Minibinder designs against a heavy-metal-associated domain

The target is a heavy-metal-associated domain-containing protein from a Deltaproteobacteria bacterium.

Target sequence: MSAVVNLTVEGMTCGGCASSVRRVLAEDEAVLEVLEVNVAERRASLRVDEARLDRARLAQRVEDAGFSVPE

Starting binder sequence: GYEEKVERVAREMSDDGRGYARHLLARLRALLERERGEEARARMRRQAYMIVRFLREEDGNEEGAEALKSLIDEDFEGFVRDMLEALERR

A model of the two together, with the target as the first chain:
Amino acid sequence: MSAVVNLTVEGMTCGGCASSVRRVLAEDEAVLEVLEVNVAERRASLRVDEARLDRARLAQRVEDAGFSVPE
Amino acid sequence: GYEEKVERVAREMSDDGRGYARHLLARLRALLERERGEEARARMRRQAYMIVRFLREEDGNEEGAEALKSLIDEDFEGFVRDMLEALERR
């Protein structure tokens, strides 16, 4: 019951930004693996447990780290 | 003193740490100019703690992390201003 989810993450400008996004997403109970955080493409790719997935909660974690997840 | 701690931590951060801190503090400085409530300030301070976490967890710099936390707790608005200025000088 895993799936790949992509989040658009706006505001990342550097490796440290990507590291911070990776860290807060990795803490989520639904996230099995952070596959990639790509600054240039403004994307975080995750493997998640579909049963525990909550996209709003993931977006909130990213926003708490200082970035934006559009709708 | 206070400014010396700010400058030392800014100098000792990793390149990634400085980049993240610069991004976050610039964002917080803009928010401080627009929002005035105690709840907004509490949210902003919690975001600033992400820099403390970065130092502790990514850079392995416990001493720097504790120094920053102390600065944030002491004078949040001064911290945002002074740390951002120190980072911009680098």

All structures and effects on binding described here are computed predictions, not measurements.

Candidate 1. If Y20L is introduced into the binder, binding is predicted to weaken. Tyr20, on the binder's second helix, lies against target Gly16, Cys17, Ser20 and Phe67 and hydrogen bonds to the backbone of Ala65. Leucine keeps the contacts with Gly16, Cys17 and Ser20 but loses Phe67 and the hydrogen bond, probably because it is shorter and has no hydroxyl. Binder Met50 picks up target Ser20 and Val24, apparently without making up the loss. The starting design remains the parent, the best design so far and the one on which the next replacements are made.

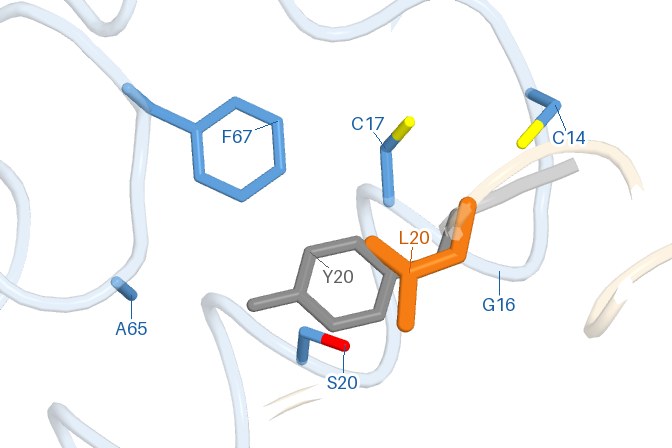
Y20L with target Cys14, Gly16, Cys17, Ser20, Ala65 and Phe67, showing the old side chain in gray, the new one in orange and the target in blue. Here and below, any dashes link polar atoms that lie close in one sampled model; the discussion ignores those that don't recur across predictions.

Candidate 2. If you make H23Y + R53E, predicted binding goes up. On the second helix, binder His23 touches target Gly11, Cys17 and Phe67 and hydrogen bonds to the backbones of Gly11 and Gly66. Tyrosine gives up the bond to Gly11, keeps the rest and also rests against Gly66. On the third helix, binder Arg53 pairs with target Glu27 but sits close to the like charge of target Arg23, whereas Glu53 only grazes Arg23. Binder Glu57 also loses its salt bridge to that arginine. A larger ring against the target's loops and relief of repulsion could each help, but their effects cannot be separated. This candidate becomes the parent.

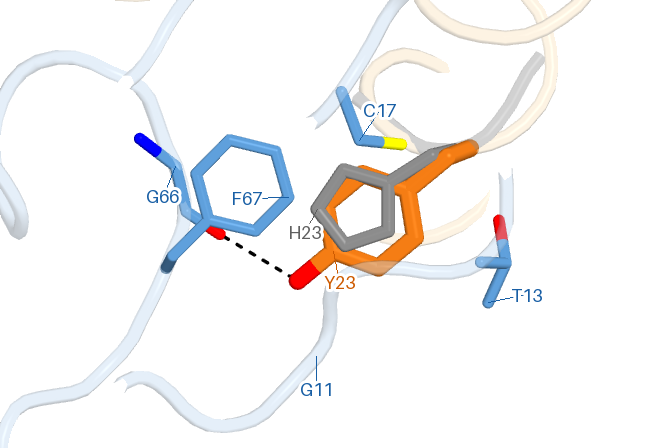
H23Y with target Gly11, Thr13, Cys17, Gly66 and Phe67.

Candidate 3. With G19L + E57Q introduced, the predicted affinity falls. Binder Gly19, on the second helix, hardly reaches target Cys14. Leucine makes real contact there, but binder Tyr23 loses touch with target Cys17. Binder Gln57 lies against target Arg23 as the glutamate does, only without a charge. The added bulk may nudge the helix out of place, though either replacement could be responsible. Neither is kept.

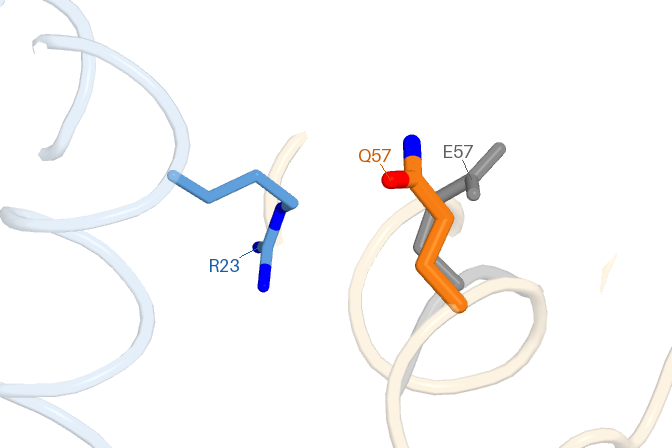
E57Q with target Arg23.

Candidate 4. Carrying G37S + E57R + E58N, the modelled complex appears more stable than the parent's. Binder position 37 is in a loop and makes no lasting target contact as either residue. Binder Arg57 still lies against target Arg23, now with a like charge, but gains a salt bridge to Glu27. Binder Asn58 trades the glutamate's salt bridge with Arg23 for hydrogen bonds to that arginine and the backbone of target Ser19. Binder Phe54 gains target Ser19 and Ser20, while Tyr20 loses Cys17. The third helix may be sitting more snugly against the target's helix. All three replacements pass into the new parent.

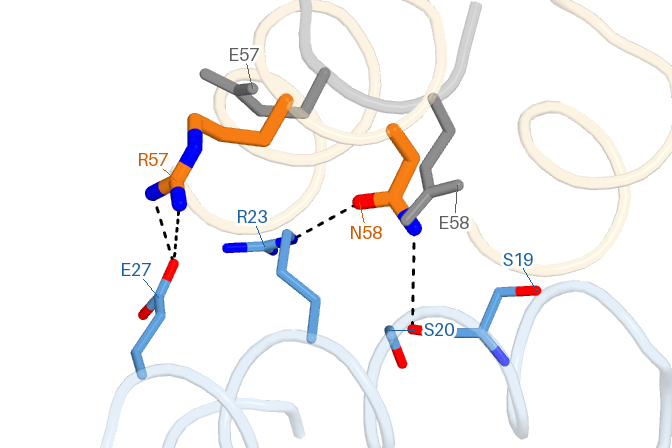
E58N and E57R with target Ser19, Ser20, Arg23 and Glu27.

Candidate 5. If Y20K + Q47R is introduced, binding is expected to weaken sharply. No reliable pose emerges, so the new contacts are unknown. Lysine replaces the binder ring that covers target Gly16, Ser20 and Phe67 with a flexible, charged chain. Arginine replaces binder Gln47, which hydrogen bonds from the third helix to the backbone of target Glu63. Burying a charge at position 20 would plausibly be costly, but the two effects are mixed. The parent stays.

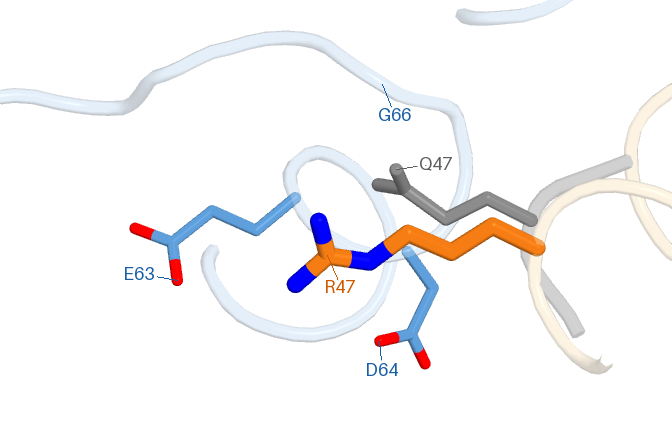
Q47R, with the variant laid onto the parent's pose, beside target Glu63, Asp64 and Gly66.

Candidate 6. If you make L24M + R27K + F54L, predicted binding drops steeply, and the binder has no well-defined placement. In the parent, binder Leu24 skims target Ala65 and Gly66, binder Arg27 skims Gly66, and Phe54 covers target Gly16, Ser19 and Ser20. Each replacement preserves the general chemistry but alters the shape, which suggests a close fit at one or more of these sites. All three are discarded.

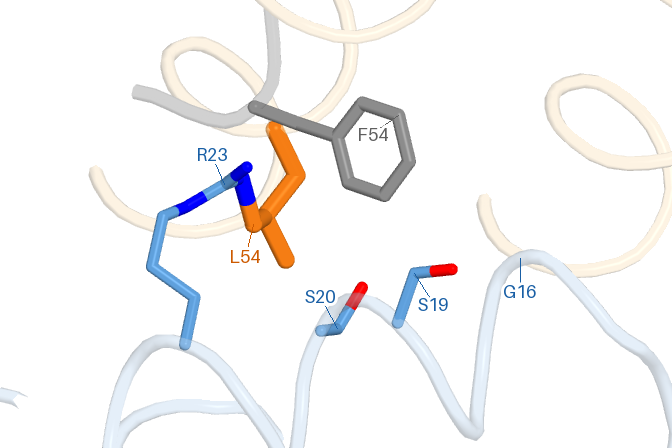
F54L with target Gly16, Ser19, Ser20 and Arg23.

Candidate 7. With L24F alone, the predicted affinity falls a long way, and again no trustworthy pose is found. Binder Leu24 has only marginal contact with target Ala65 and Gly66, so lost contacts hardly explain this. The site may need leucine's particular shape, either to let the target's backbone approach or to keep the binder's own helices packed. A residue can matter greatly while touching very little. The parent keeps Leu24.

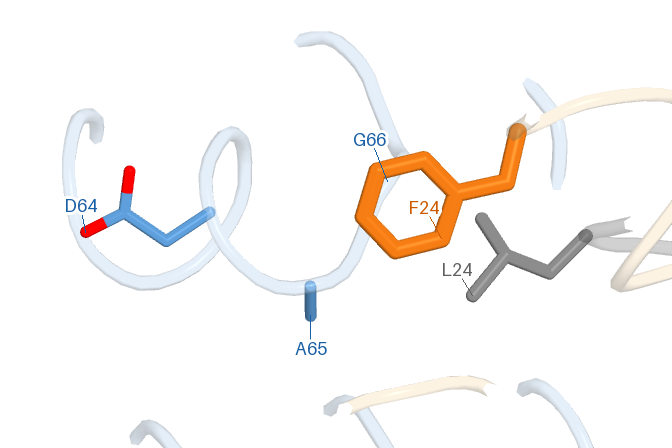
L24F with target Asp64, Ala65 and Gly66.

Candidate 8. Carrying Y23Q + L24F + Q47V, the modelled complex appears far less stable than the parent's and has no settled arrangement. Glutamine removes the binder ring that meets target Gly11, Cys17 and Phe67. Valine's side chain cannot hydrogen bond to target Glu63 as binder Gln47 does. However, L24F alone already has this effect, so we learn little about the other two. None is retained.

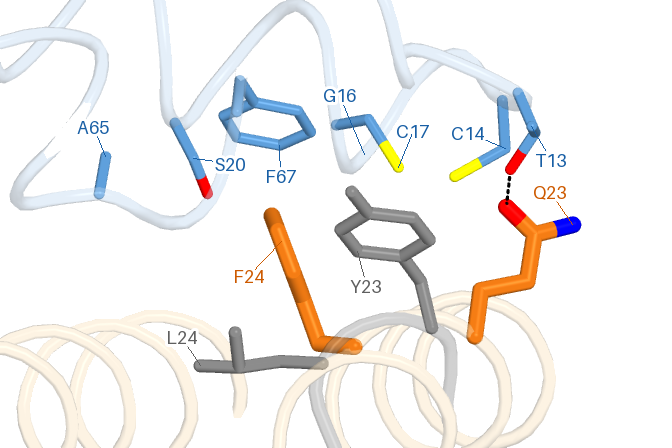
Y23Q and L24F with target Thr13, Cys14, Gly16, Cys17, Ser20, Ala65 and Phe67.

Candidate 9. If R27H + E53D is introduced, binding is predicted to weaken greatly. Binder His27, like the arginine, only brushes target Gly66. Binder Asp53 forms a salt bridge with target Arg23, which Glu53 scarcely reaches, but also comes near the negative charge of Glu27. Binder Phe54 loses target Ser20, while Tyr20 gains Cys17 and Met50 gains Val24. Repulsion from Glu27 may contribute, yet these contacts do not account for so large a drop. The parent is unchanged.

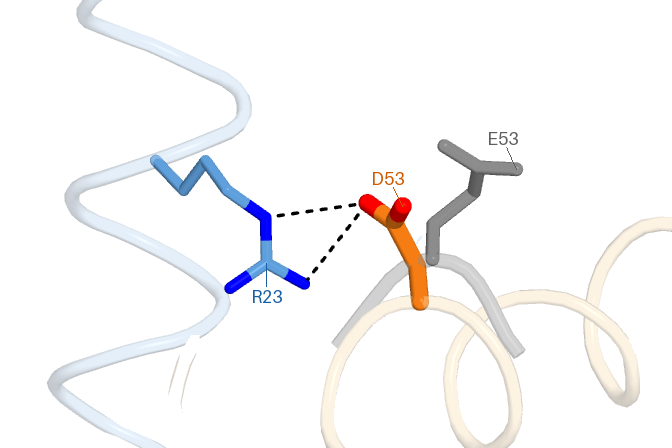
E53D with target Arg23.

Candidate 10. If you make Y20Q + Q47N + N58Q, predicted binding goes far down, with no dependable pose. The binder loses its ring at position 20, shortens the amide that reaches the backbone of target Glu63, and lengthens the amide that meets Ser19 and Arg23. Hydrogen bonds depend on distance and angle, so even one methylene can matter, although losing the tyrosine might be enough. The candidate is set aside.

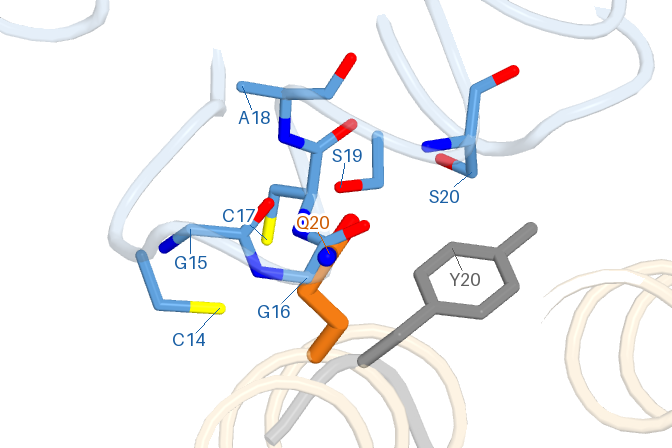
Y20Q, with the variant laid onto the parent's pose, beside target Cys14, Gly15, Gly16, Cys17, Ala18, Ser19 and Ser20.

Candidate 11. With A10E + R57D introduced, the predicted affinity holds about steady. Binder position 10, on the first helix, has no sustained target contact before or after. Binder Arg57 pairs with target Glu27 and sits near the like charge of Arg23, and Asp57 does the reverse. Binder Met50 also gains target Asp64. Since the target presents opposite charges side by side, either sign probably brings both attraction and repulsion. The parent is retained.

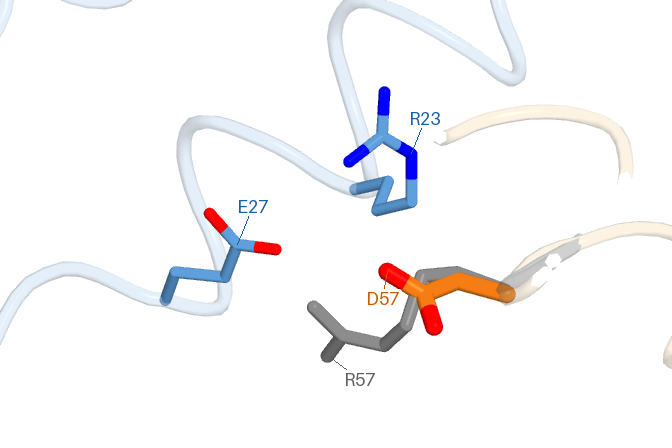
R57D with target Arg23 and Glu27.

Candidate 12. Carrying Q47H + M50R + E53V, the modelled complex appears much less stable than the parent's, and its pose is uncertain. All three sites are on the binder's third helix. Histidine replaces the glutamine bonded to target Glu63, arginine puts a charge where methionine rests on Ala65, and valine replaces a glutamate at the fringe of Arg23. A charge against alanine's methyl group is a plausible problem, and valine is poor at forming helices, but no single cause is established. None goes forward.

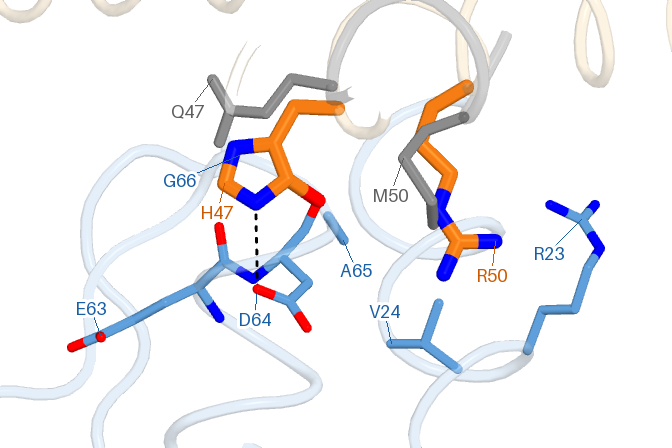
Q47H and M50R with target Arg23, Val24, Glu63, Asp64, Ala65 and Gly66.

Candidate 13. If R57D + N58E + D82A is introduced, binding is expected to weaken. Binder position 82, on the fifth helix, stays clear of the target. Binder Asp57 gives up the arginine's bridge to target Glu27 and this time hardly touches Arg23. Binder Glu58 forms a salt bridge with Arg23 but lacks the asparagine's bond to the Ser19 backbone. Binder Phe54 loses target Ser20, while Tyr20 regains Cys17. Because R57D is tolerated in candidate 11, suspicion falls on N58E or on two neighboring acids together. The parent stands.

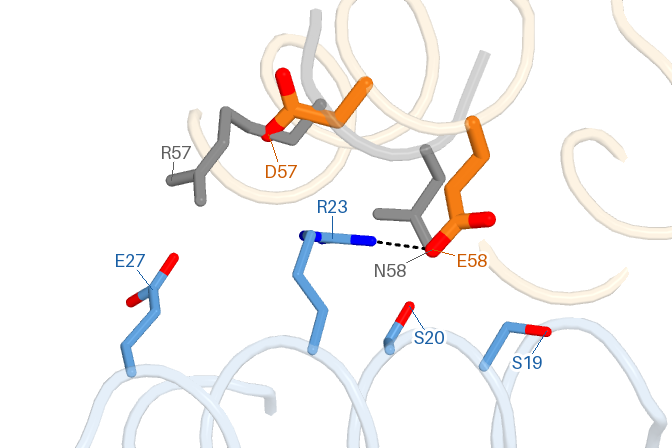
N58E and R57D with target Ser19, Ser20, Arg23 and Glu27.

Candidate 14. If you make Y23A + M50V, predicted binding drops heavily, and no convincing pose remains. Alanine strips away the binder ring that contacts target Gly11, Cys17 and Phe67, along with the hydroxyl available to bond to Gly66. Valine is shorter than binder Met50 and may not reach target Ala65. Either could leave a gap in the interface, and neither is adopted.

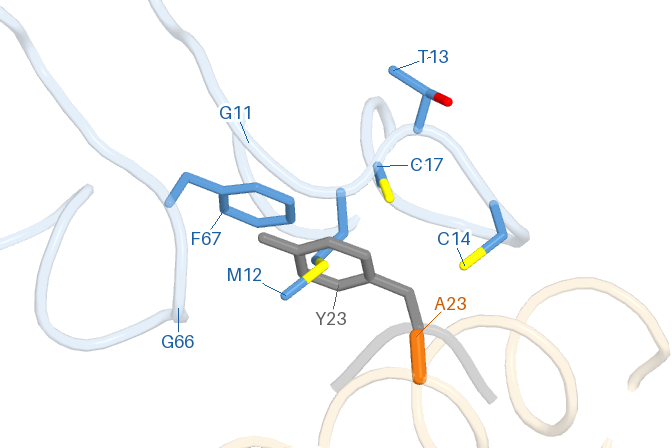
Y23A with target Gly11, Met12, Thr13, Cys14, Cys17, Gly66 and Phe67.

Candidate 15. With L55R introduced, the predicted affinity rises. Binder position 55 lies on the third helix next to Phe54, but neither leucine nor arginine holds a contact with the target. The contacts therefore do not explain the gain, which may come indirectly from how the helix sits. This candidate becomes the parent.

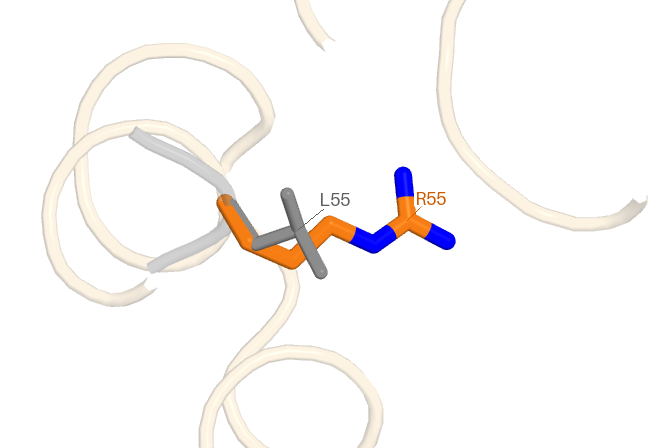
L55R, with no target residue close enough to be drawn.

Candidate 16. Carrying V6A + A30R, the modelled complex appears about as stable as the parent's. Binder positions 6 and 30, on the first and second helices, have no persistent target contact before or after, which is consistent with the lack of change. The parent carries on without them.

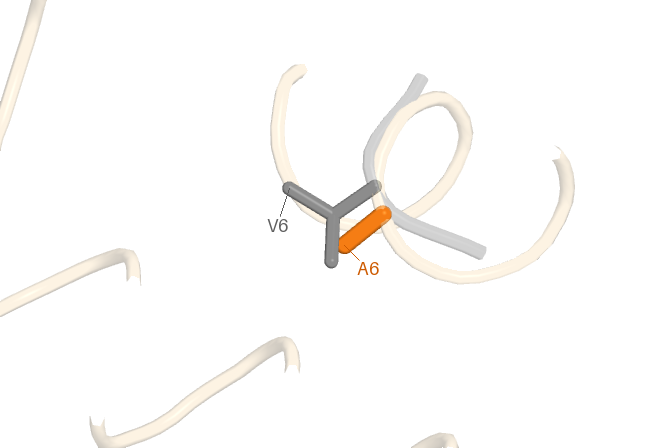
V6A, with no target residue close enough to be drawn.

Candidate 17. If Y20F + L24Y + R27Y is introduced, binding is predicted to weaken severely, leaving no credible pose. Phenylalanine keeps the binder's ring at position 20 but lacks the hydroxyl for bonding to target Ala65. The two tyrosines add bulk where binder Leu24 and Arg27 just reach the target around Gly66. Given candidate 7, the ring at position 24 may be sufficient, so the hydroxyl's value remains unclear. The parent is kept.

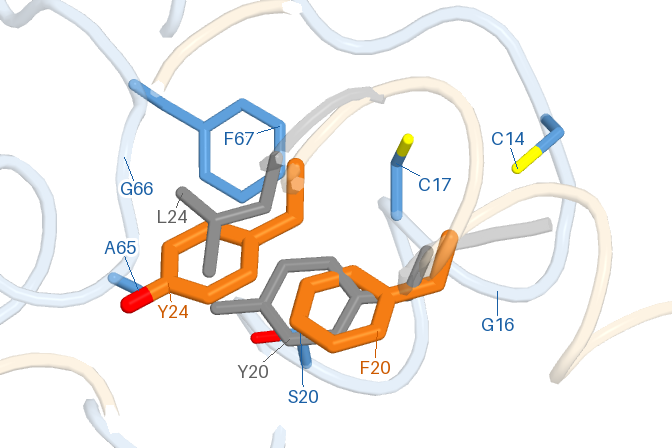
Y20F and L24Y, with the variant laid onto the parent's pose, beside target Cys14, Gly16, Cys17, Ser20, Ala65, Gly66 and Phe67.

Candidate 18. If you make D16P + L24Q, predicted binding falls steeply, and the binder cannot be placed reliably. Binder Asp16, on the second helix, rests against target Gly16, and proline would restrict the backbone there and remove its amide hydrogen. Glutamine puts a polar group in place of binder Leu24, near target Ala65 and Gly66. Either might disturb the helix's fit, and both are dropped.

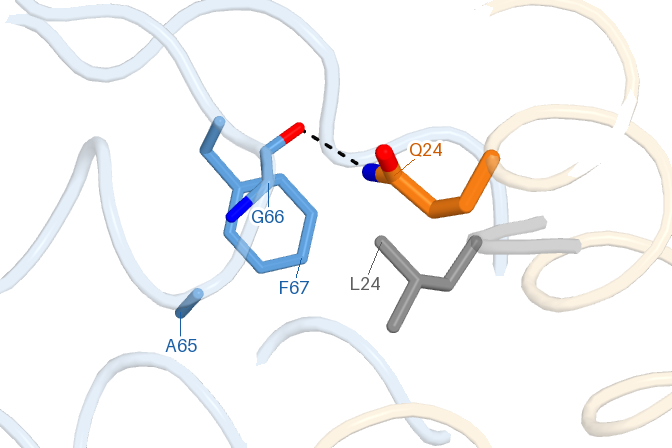
L24Q with target Ala65, Gly66 and Phe67.

The best design overall is candidate 15, which carries H23Y + G37S + R53E + L55R + E57R + E58N. It is predicted to bind far better than the starting design, and its interface is modelled with confidence.

Final binder sequence: GYEEKVERVAREMSDDGRGYARYLLARLRALLERERSEEARARMRRQAYMIVEFRRRNDGNEEGAEALKSLIDEDFEGFVRDMLEALERR

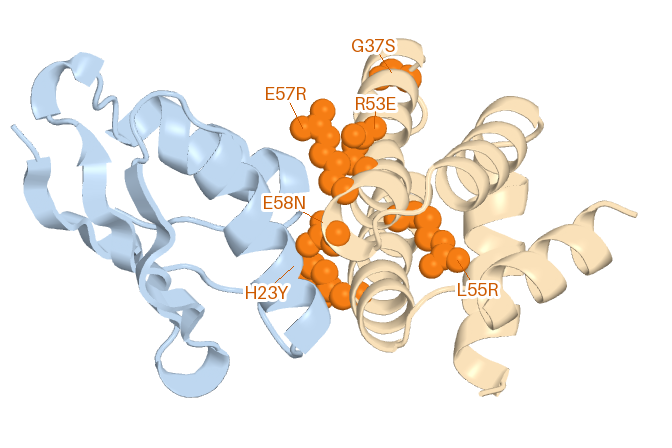
The whole final complex, with the target in pale blue, the binder in pale orange and the side chains that differ from the start as orange spheres.

The predictions favor a binder that lays aromatic rings over this target's small residues and hydrogen bonds to its exposed backbone. On the binder's second helix, Tyr20 covers target Gly16, Ser20 and Phe67 and bonds to Ala65, while Tyr23 covers Gly11, Cys17, Gly66 and Phe67 and bonds to Gly66. Binder Asp16 adds contact with target Gly16. On the third helix, Phe54 covers target Gly16, Ser19 and Ser20, and nonpolar Met50 rests on Ala65. Neutral amides suit the flanks, with binder Gln47 bonding to the backbones of target Glu63 and Asp64, and Asn58 to the Ser19 backbone and Arg23. Binder position 57 appears to accept either charge beside target Arg23 and Glu27, and arginine is favored over leucine at position 55 for reasons that remain unclear.

The clearest replacements to avoid are leucine at binder position 20 and phenylalanine at position 24. Every candidate that alters Leu24 fares much worse in the predictions. Combinations that disturb the binder's Tyr23, Arg27, Gln47, Met50 or Phe54 also do badly, though the individual causes are unresolved. A new salt bridge to target Arg23 is not in itself a sign of better predicted binding.